# Mutating a helical minibinder against a bacterial four-helix bundle

The target is a bacterial four-helix bundle protein, and the sequence used here may be a single domain of it.

Target sequence: MKYEQLEVWQRSFSLSVRIYRLFSESRDFGFKDQICRSGLSVPSNIAEGMERESDREKARFLSIAKGSIGELKTQIMIAEEIQYISSNESSVLASECEQISKMLGSFIKTLRKKY

The binder is a helical miniprotein of 66 residues.

Starting sequence: SEEEELLAKIEALLDKLEASSDPAERQKYFLQLGMAFRKLFMAIKRNGSDGGPELHKQMFRLAKIS

Backbone model:
């Protein structure tokens, strides 16, 4: 469980770094700010959950992170539609969002079974 | 503050990464950066802050180097 939580954190952090890279030269400052902040919200809430001792609180913050990854996936789809990123890049990013979302869902389910 | 100390540590690690051309040395700095950012996110949440402009600056810098 601790190792798997660290892996999902590391993948979400790497995804966030990748978002910052993709939009580093964007002059659409509003969109850039929004998508970069949404990307950061995922590892931030996972880290919060990892710090909590209570399984209930862990599940709460991981649920927030899961919502954030869904929001980020939506923003990635919008970015493709308005041609800020290529369809290949969008596919890779969306697939990573889906995998992180599944990992978080599995952790939440496990934590809820314990109480 | 813990956030200021962690941001300073991140800046120092980014300086080292930027100066290094040895793949093994660079991998070490990437791992240390990941650990420092994770601690920073925990500190931000504990303090109820948002990391400020410095967090975003360091994220863009990491993105450019990687």
């Amino acid at each position: 469980m601790k190792y798997e939580q660290l892996e999902v954190w590391q993948r979400s952090f790497s995804l966030s770094v990748r978002i910052y890279r993709l939009f580093s030269e964007s002059r659409d400052f509003g969109f850039k700010d929004q998508i970069c902040r949404s990307g950061l919200s995922v590892p931030s809430n996972i880290a919060e959950g990892m710090e909590r001792e209570s399984d209930r609180e862990k599940a709460r913050f991981l649920s927030i992170a899961k919502g954030s990854i869904g929001e980020l996936k939506t923003q990635i789809m919008i970015a493709e539609e308005i041609q800020y990123i290529s369809s290949n890049e969008s596919s890779v990013l969306a697939s990573e969002c889906e995998q992180i979302s599944k990992m978080l869902g599995s952790f939440i389910k496990t934590l809820r079974k314990k109480y | 503050s813990e956030e200021e100390e962690l941001l300073a540590k991140i800046e120092a690690l980014l300086d080292k990464l930027e100066a290094s051309s040895d793949p093994a040395e660079r991998q070490k700095y990437f791992l240390q950066l990941g650990m420092a950012f994770r601690k920073l996110f925990m500190a931000i949440k504990r303090n109820g802050s948002d990391g400020g402009p410095e967090l975003h600056k360091q994220m863009f810098r990491l993105a450019k180097i990687s």

The site lies mostly along the target's helices. It combines aromatic and aliphatic residues, including W9, F13, V17, Y20 and L40, with charged ones such as R21, R37, E48 and E51. The binder meets it with its second and third helices.

All structures and binding outcomes described here are computed, and none has been measured. Each variant is compared with the parent sequence, meaning the best design up to that point.

## H56L

H56, on the binder's third helix, lies against the target's Y20 and R37 and hydrogen-bonds to both. With leucine in its place, the predicted interaction suffers badly.

The variant has no reliably placed complex. Leucine offers similar bulk but no side-chain hydrogen bonds, so this position probably depends on histidine's combination of a flat ring and polar nitrogens.

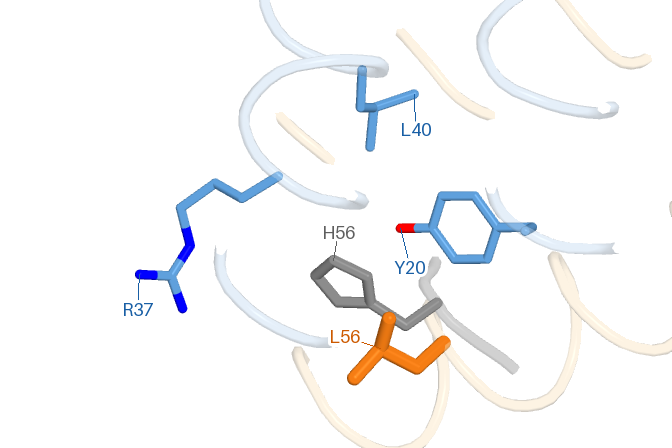
H56L beside the target's Y20, R37 and L40, with the old side chain in gray, the new one in orange and target residues in blue. Each close-up shows one of several predicted models, with close polar atoms joined by dashes; a bond that most other predictions lack is treated as absent in the text.

## A63E

Near the end of the third helix, the binder's A63 rests on the target's Y20 and R21. The A63E variant is likely to bind far less avidly than the parent sequence.

No dependable binding arrangement emerges. Glutamate might seem a natural partner for the target's R21, but the helix probably approaches too closely here to accommodate a long, charged side chain.

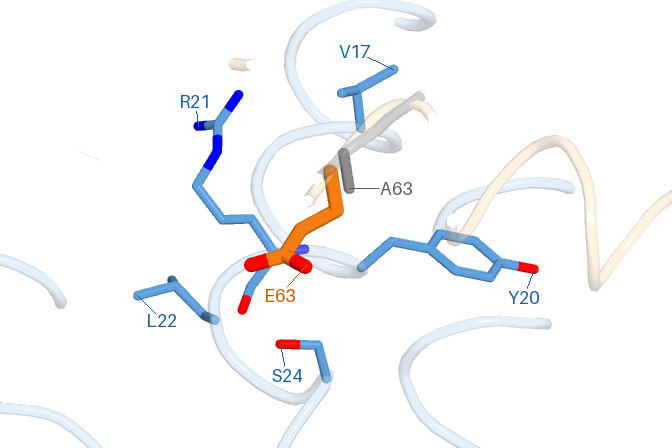
A63E laid onto the parent's pose, near the target's V17, Y20, R21 and S24.

## K45G

K45, on the binder's second helix, lies across the target's S44 and E48 and hydrogen-bonds to its N45. Set against the parent sequence, the glycine variant is predicted to bind tighter.

G45 only grazes the target's E48 and R52, so new contacts do not explain the gain. Removing the lysine may relieve crowding or spare a flexible side chain the cost of being held still. K45G joins the parent sequence.

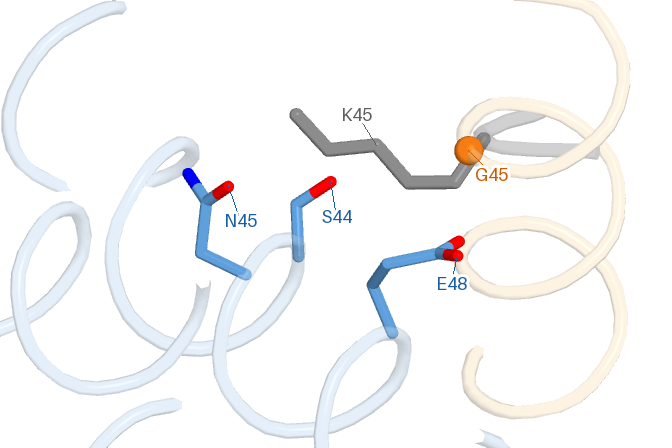
K45G beside the target's S44, N45 and E48.

## M42K

One turn earlier, the binder's M42 contacts the target's A47 and E51. A lysine here is expected to weaken the complex greatly.

K42 forms a salt bridge with the target's E51 but gives up A47, and the binder's D50 gains a salt bridge with the target's R37. Meanwhile, the binder's F60 loses the target's C36, and its A63 loses a backbone hydrogen bond to the target's R21. The new charge pairs apparently cannot repay the lost nonpolar contact and a less well seated third helix.

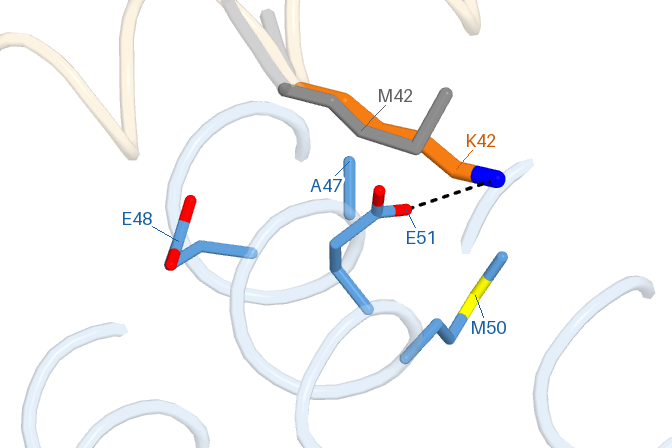
M42K among the target's A47, E48, M50 and E51.

## R38A

In the current parent, R38 of the second helix leans on the target's W9. The prediction classes its replacement by alanine as affinity-enhancing.

The binder shifts, and A38 settles against the target's S44. The binder's F30 now reaches the target's F13 and V17, and its M35 reaches Y3. In exchange, the binder's F37 leaves the target's F13, and its F41 leaves both W9 and F13. The long arginine may have been obstructing this alternative fit. R38A is carried forward.

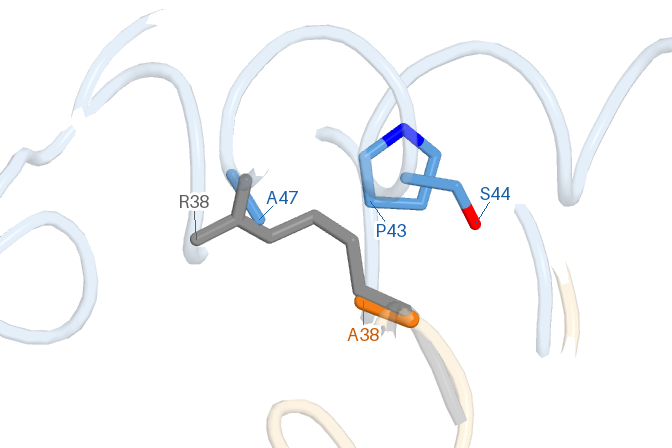
R38A near the target's P43, S44 and A47, with the old binder laid onto the new pose.

## A63K

The binder's A63 still touches the target's Y20 and R21, and its backbone hydrogen-bonds to R21. On mutation to lysine, the modelled interaction deteriorates sharply.

As with glutamate, the binder cannot be placed with confidence. Since both charges fare so poorly, the sign is unlikely to be the main issue. The position seems to need a small, uncharged residue that lets the backbone come close.

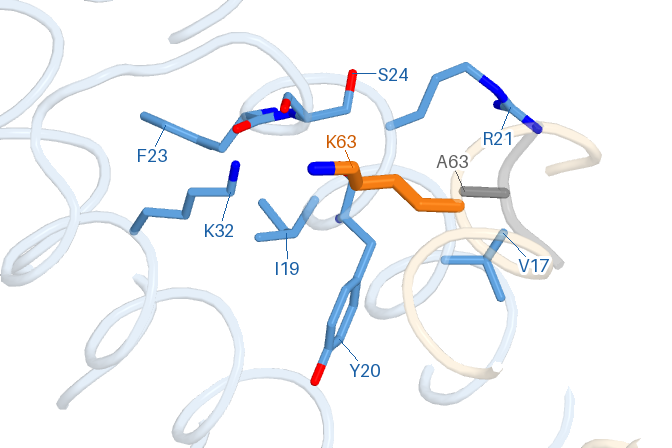
A63K laid onto the parent's pose, near the target's V17, Y20, R21, S24 and K32.

## H56E

The binder's H56 now hydrogen-bonds to the target's Y20 and D33 while lying against Y20 and R37. The H56E variant is expected to bind much less avidly than the parent sequence.

Its position on the target is uncertain. Glutamate could in principle pair with the target's R37, but it would also face the acidic D33, to which it cannot normally donate a hydrogen bond. Together with H56L, this suggests that neither bulk nor polarity alone replaces the histidine ring.

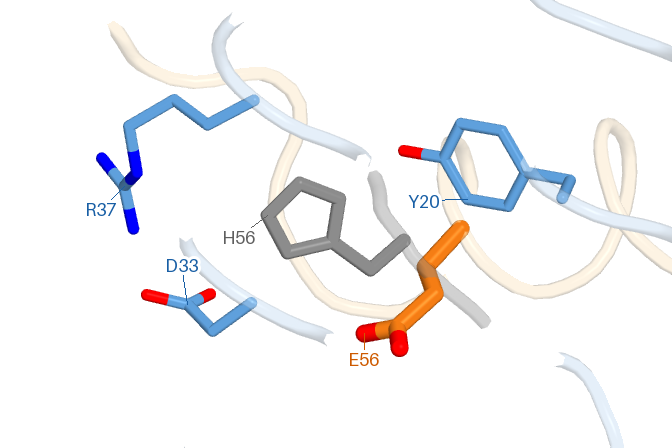
H56E beside the target's Y20, D33 and R37.

## Q27R

Q27, early in the binder's second helix, has no lasting contact with the target. Between the arginine variant and the parent sequence, the variant is the tighter predicted binder.

R27 hydrogen-bonds to the target's Q10. Arginine's greater reach probably adds a polar contact at the rim without disturbing the core of the interface. Q27R becomes part of the parent sequence.

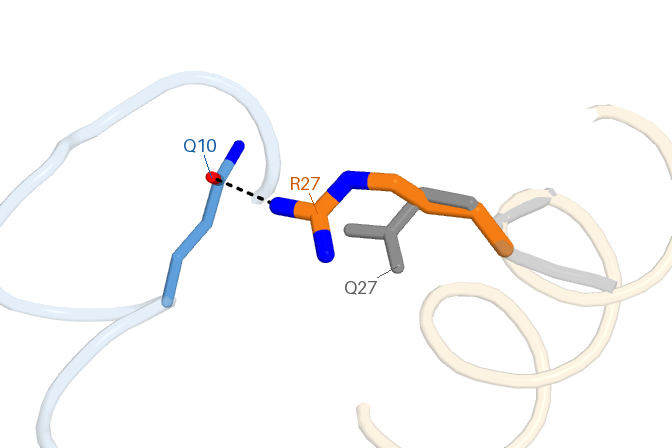
Q27R and the target's Q10.

## M35P

M35, in the middle of the binder's second helix, covers the target's Y3, E4 and W9. Proline here is expected to weaken the complex severely.

P35 keeps none of these contacts, and the binder moves. Its A38 meets the target's W9, its F41 returns to F13, and its R46 pairs with E51. However, the binder's R27 loses the target's Q10, and its F30 loses F13 and V17. Proline lacks both methionine's reach and the backbone NH that a helix needs, so it probably distorts the helix as well as removing contacts.

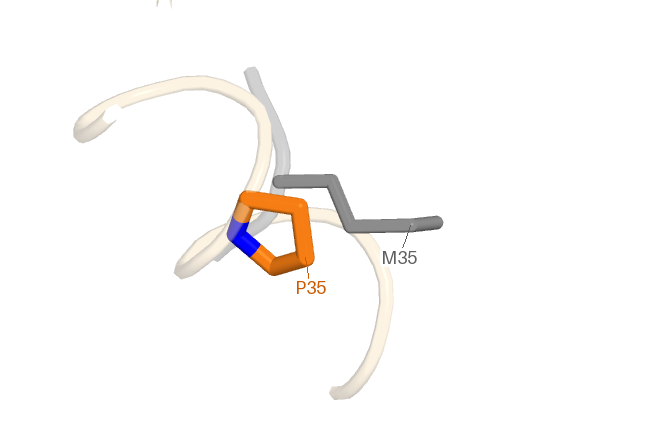
M35P with the old binder laid onto the new pose, and no target residue near enough to be drawn.

## M59R

M59, on the binder's third helix, sits among the target's F13, V17, Y20 and L40. The mutation to arginine is predicted to be strongly affinity-reducing.

No trustworthy pose is obtained. Methionine is flexible and nonpolar, well suited to an irregular hydrophobic hollow. Arginine would probably have to bury its charge there, at a high cost in lost hydration.

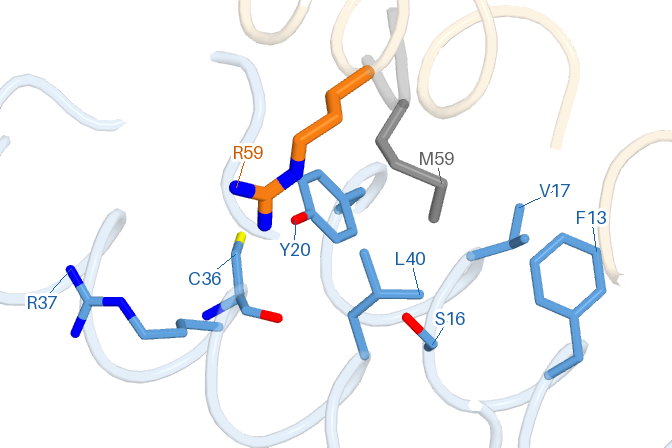
M59R laid onto the parent's pose, among the target's F13, V17, Y20 and L40.

## G34K

G34, on the binder's second helix, only brushes the target's W9 and F13. With lysine at this position, the computed interaction suffers heavily.

K34 does lie against the target's W9 and F13, and it hydrogen-bonds to Q10. But the binder shifts, bringing its A38 onto the target's W9 and its F41 onto W9 and F13, while its R27 and F30 lose their partners. The lysine probably acts as a wedge where glycine allowed a close approach.

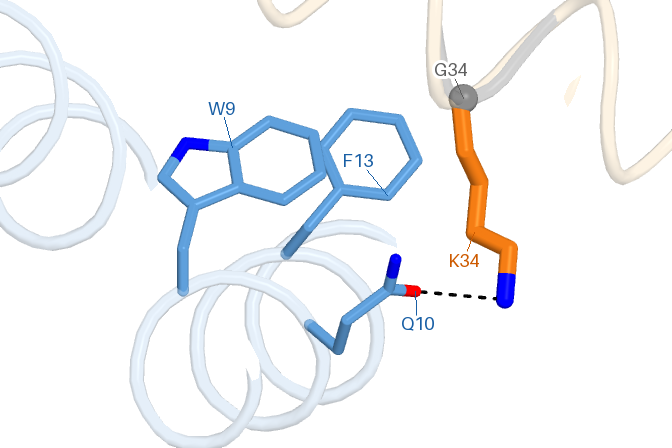
G34K near the target's W9, Q10 and F13, with the old binder laid onto the new pose.

## F30M

The binder's F30, on the second helix, rests on the target's F13 and V17. The F30M variant is likely to bind far more weakly than the parent sequence.

M30 makes no persistent contact. Neighbouring contacts go too: the binder's R27 and L31 lose the target's Q10, and its M35 loses W9. Hydrophobicity alone appears insufficient, and the broad, rigid ring probably anchors this whole end of the helix.

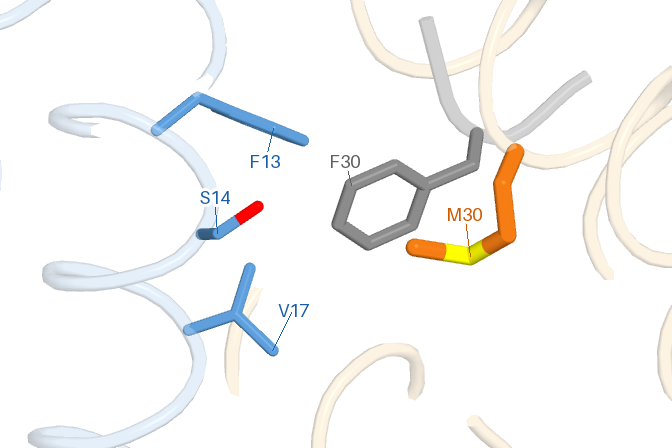
F30M beside the target's F13, S14 and V17.

## L55P

L55, on the binder's third helix, touches the target's L40. In the predicted comparison with the parent sequence, the proline variant binds more weakly.

P55 has no stable partner. The binder's M42 gains the target's A47, but its L31 and M35 leave W9 and its A38 leaves S44. The lost leucine contact and strain on the helix may both contribute. The penalty is smaller than for M35P, perhaps because a proline near the start of a helix is less disruptive.

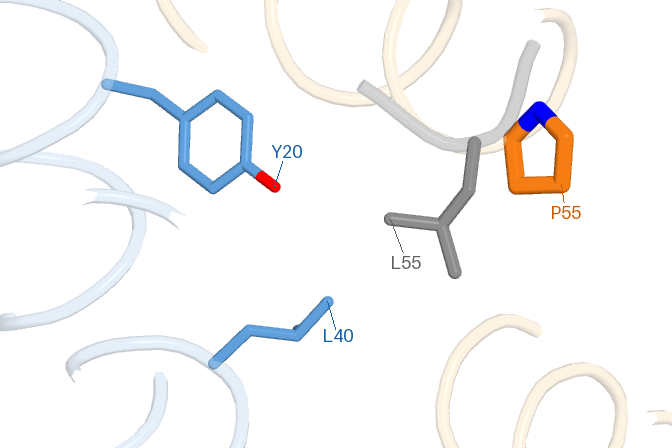
L55P near the target's Y20 and L40.

## G52W

G52, at the start of the binder's third helix, makes no sustained contact with the target. Tryptophan here is expected to strengthen the complex.

W52 lies against the target's R37, although the binder's L31 loses touch with the target's W9. An indole ring suits both the aliphatic stem and the flat, charged tip of arginine, and this position seems to have room for one. G52W is added to the parent sequence.

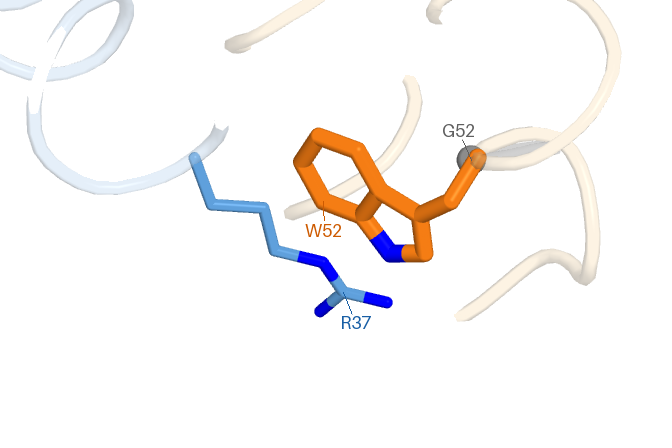
G52W and the target's R37.

## M35R

The binder's M35 continues to cover the target's Y3, E4 and W9. Its mutation to arginine is predicted to be roughly affinity-neutral.

R35 keeps the target's Y3 and E4 and forms a salt bridge with E4, but it comes near the target's like-charged K2. It also gives up the target's W9, which the binder's L31 regains. These effects plausibly cancel. Unlike proline, arginine preserves both length and a normal helical backbone. The parent sequence keeps its methionine.

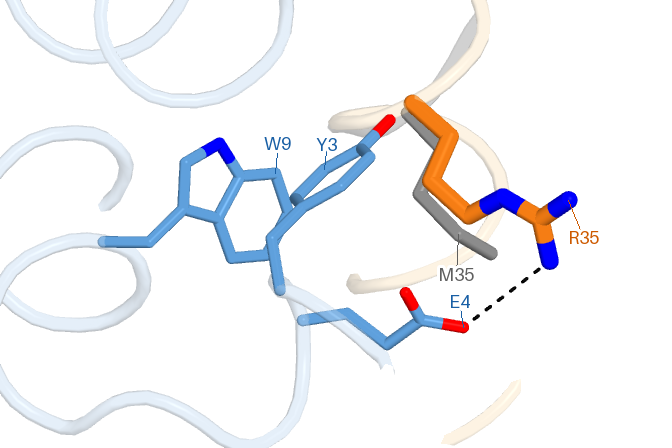
M35R beside the target's Y3, E4 and W9.

## F60W

F60, on the binder's third helix, contacts the target's Y20, S24, K32 and C36. With tryptophan instead, the modelled interaction is essentially unaffected.

W60 retains the target's Y20, S24 and K32 and adds a hydrogen bond to the backbone of Y20, but it no longer touches C36. The new bond may simply offset the lost packing. The parent sequence keeps its phenylalanine.

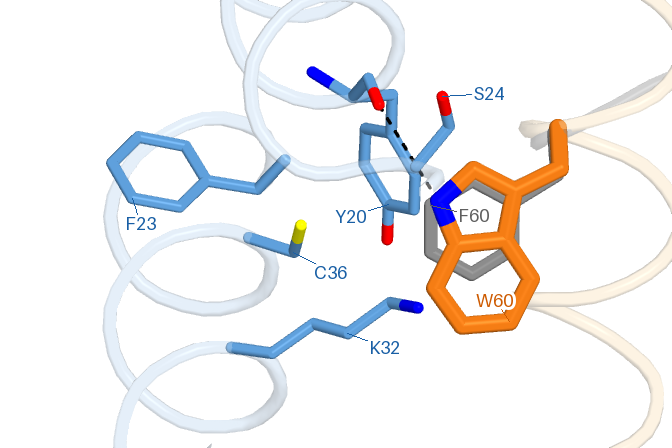
F60W among the target's Y20, F23, S24, K32 and C36.

## The resulting design

The best design overall carries Q27R, R38A, K45G and G52W. Its interface is modelled with confidence, and it is predicted to bind far better than the starting sequence.

Final sequence: SEEEELLAKIEALLDKLEASSDPAERRKYFLQLGMAFAKLFMAIGRNGSDGWPELHKQMFRLAKIS

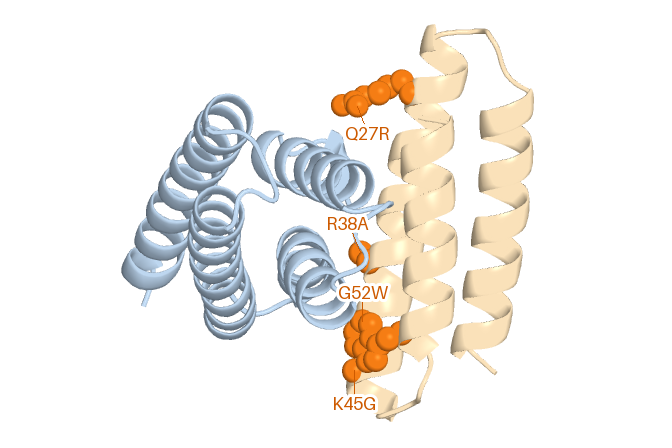
The whole final complex, with the target in pale blue, the binder in pale orange and the side chains that differ from the start as orange spheres.

## What the target asks of a binder

The predictions favor nonpolar cover over the target's F13, V17, Y20 and L40. In the binder, this means an aromatic ring at 30, leucine at 55 and methionine at 59. The binder's F41 and L62 also contact this surface, though neither is varied here. Next to it, the predictions favor histidine at binder position 56, hydrogen-bonded to the target's Y20 and D33, and either phenylalanine or tryptophan at 60.

Small residues are preferred where the two proteins appear to come close: glycine at binder positions 34 and 45, and alanine at 38 and 63. At the rim, larger side chains help, with the binder's R27 reaching the target's Q10 and its W52 resting on R37. Binder position 35 accepts a long side chain, whether methionine or arginine, while 42 favors methionine over lysine.

The changes to avoid are a charge in the hydrophobic hollow, long side chains at the close approaches, proline in the contacting helices, and loss of the ring at binder position 30 or 56. A new salt bridge or hydrogen bond is not in itself a predicted gain, especially when it costs contacts elsewhere in the interface.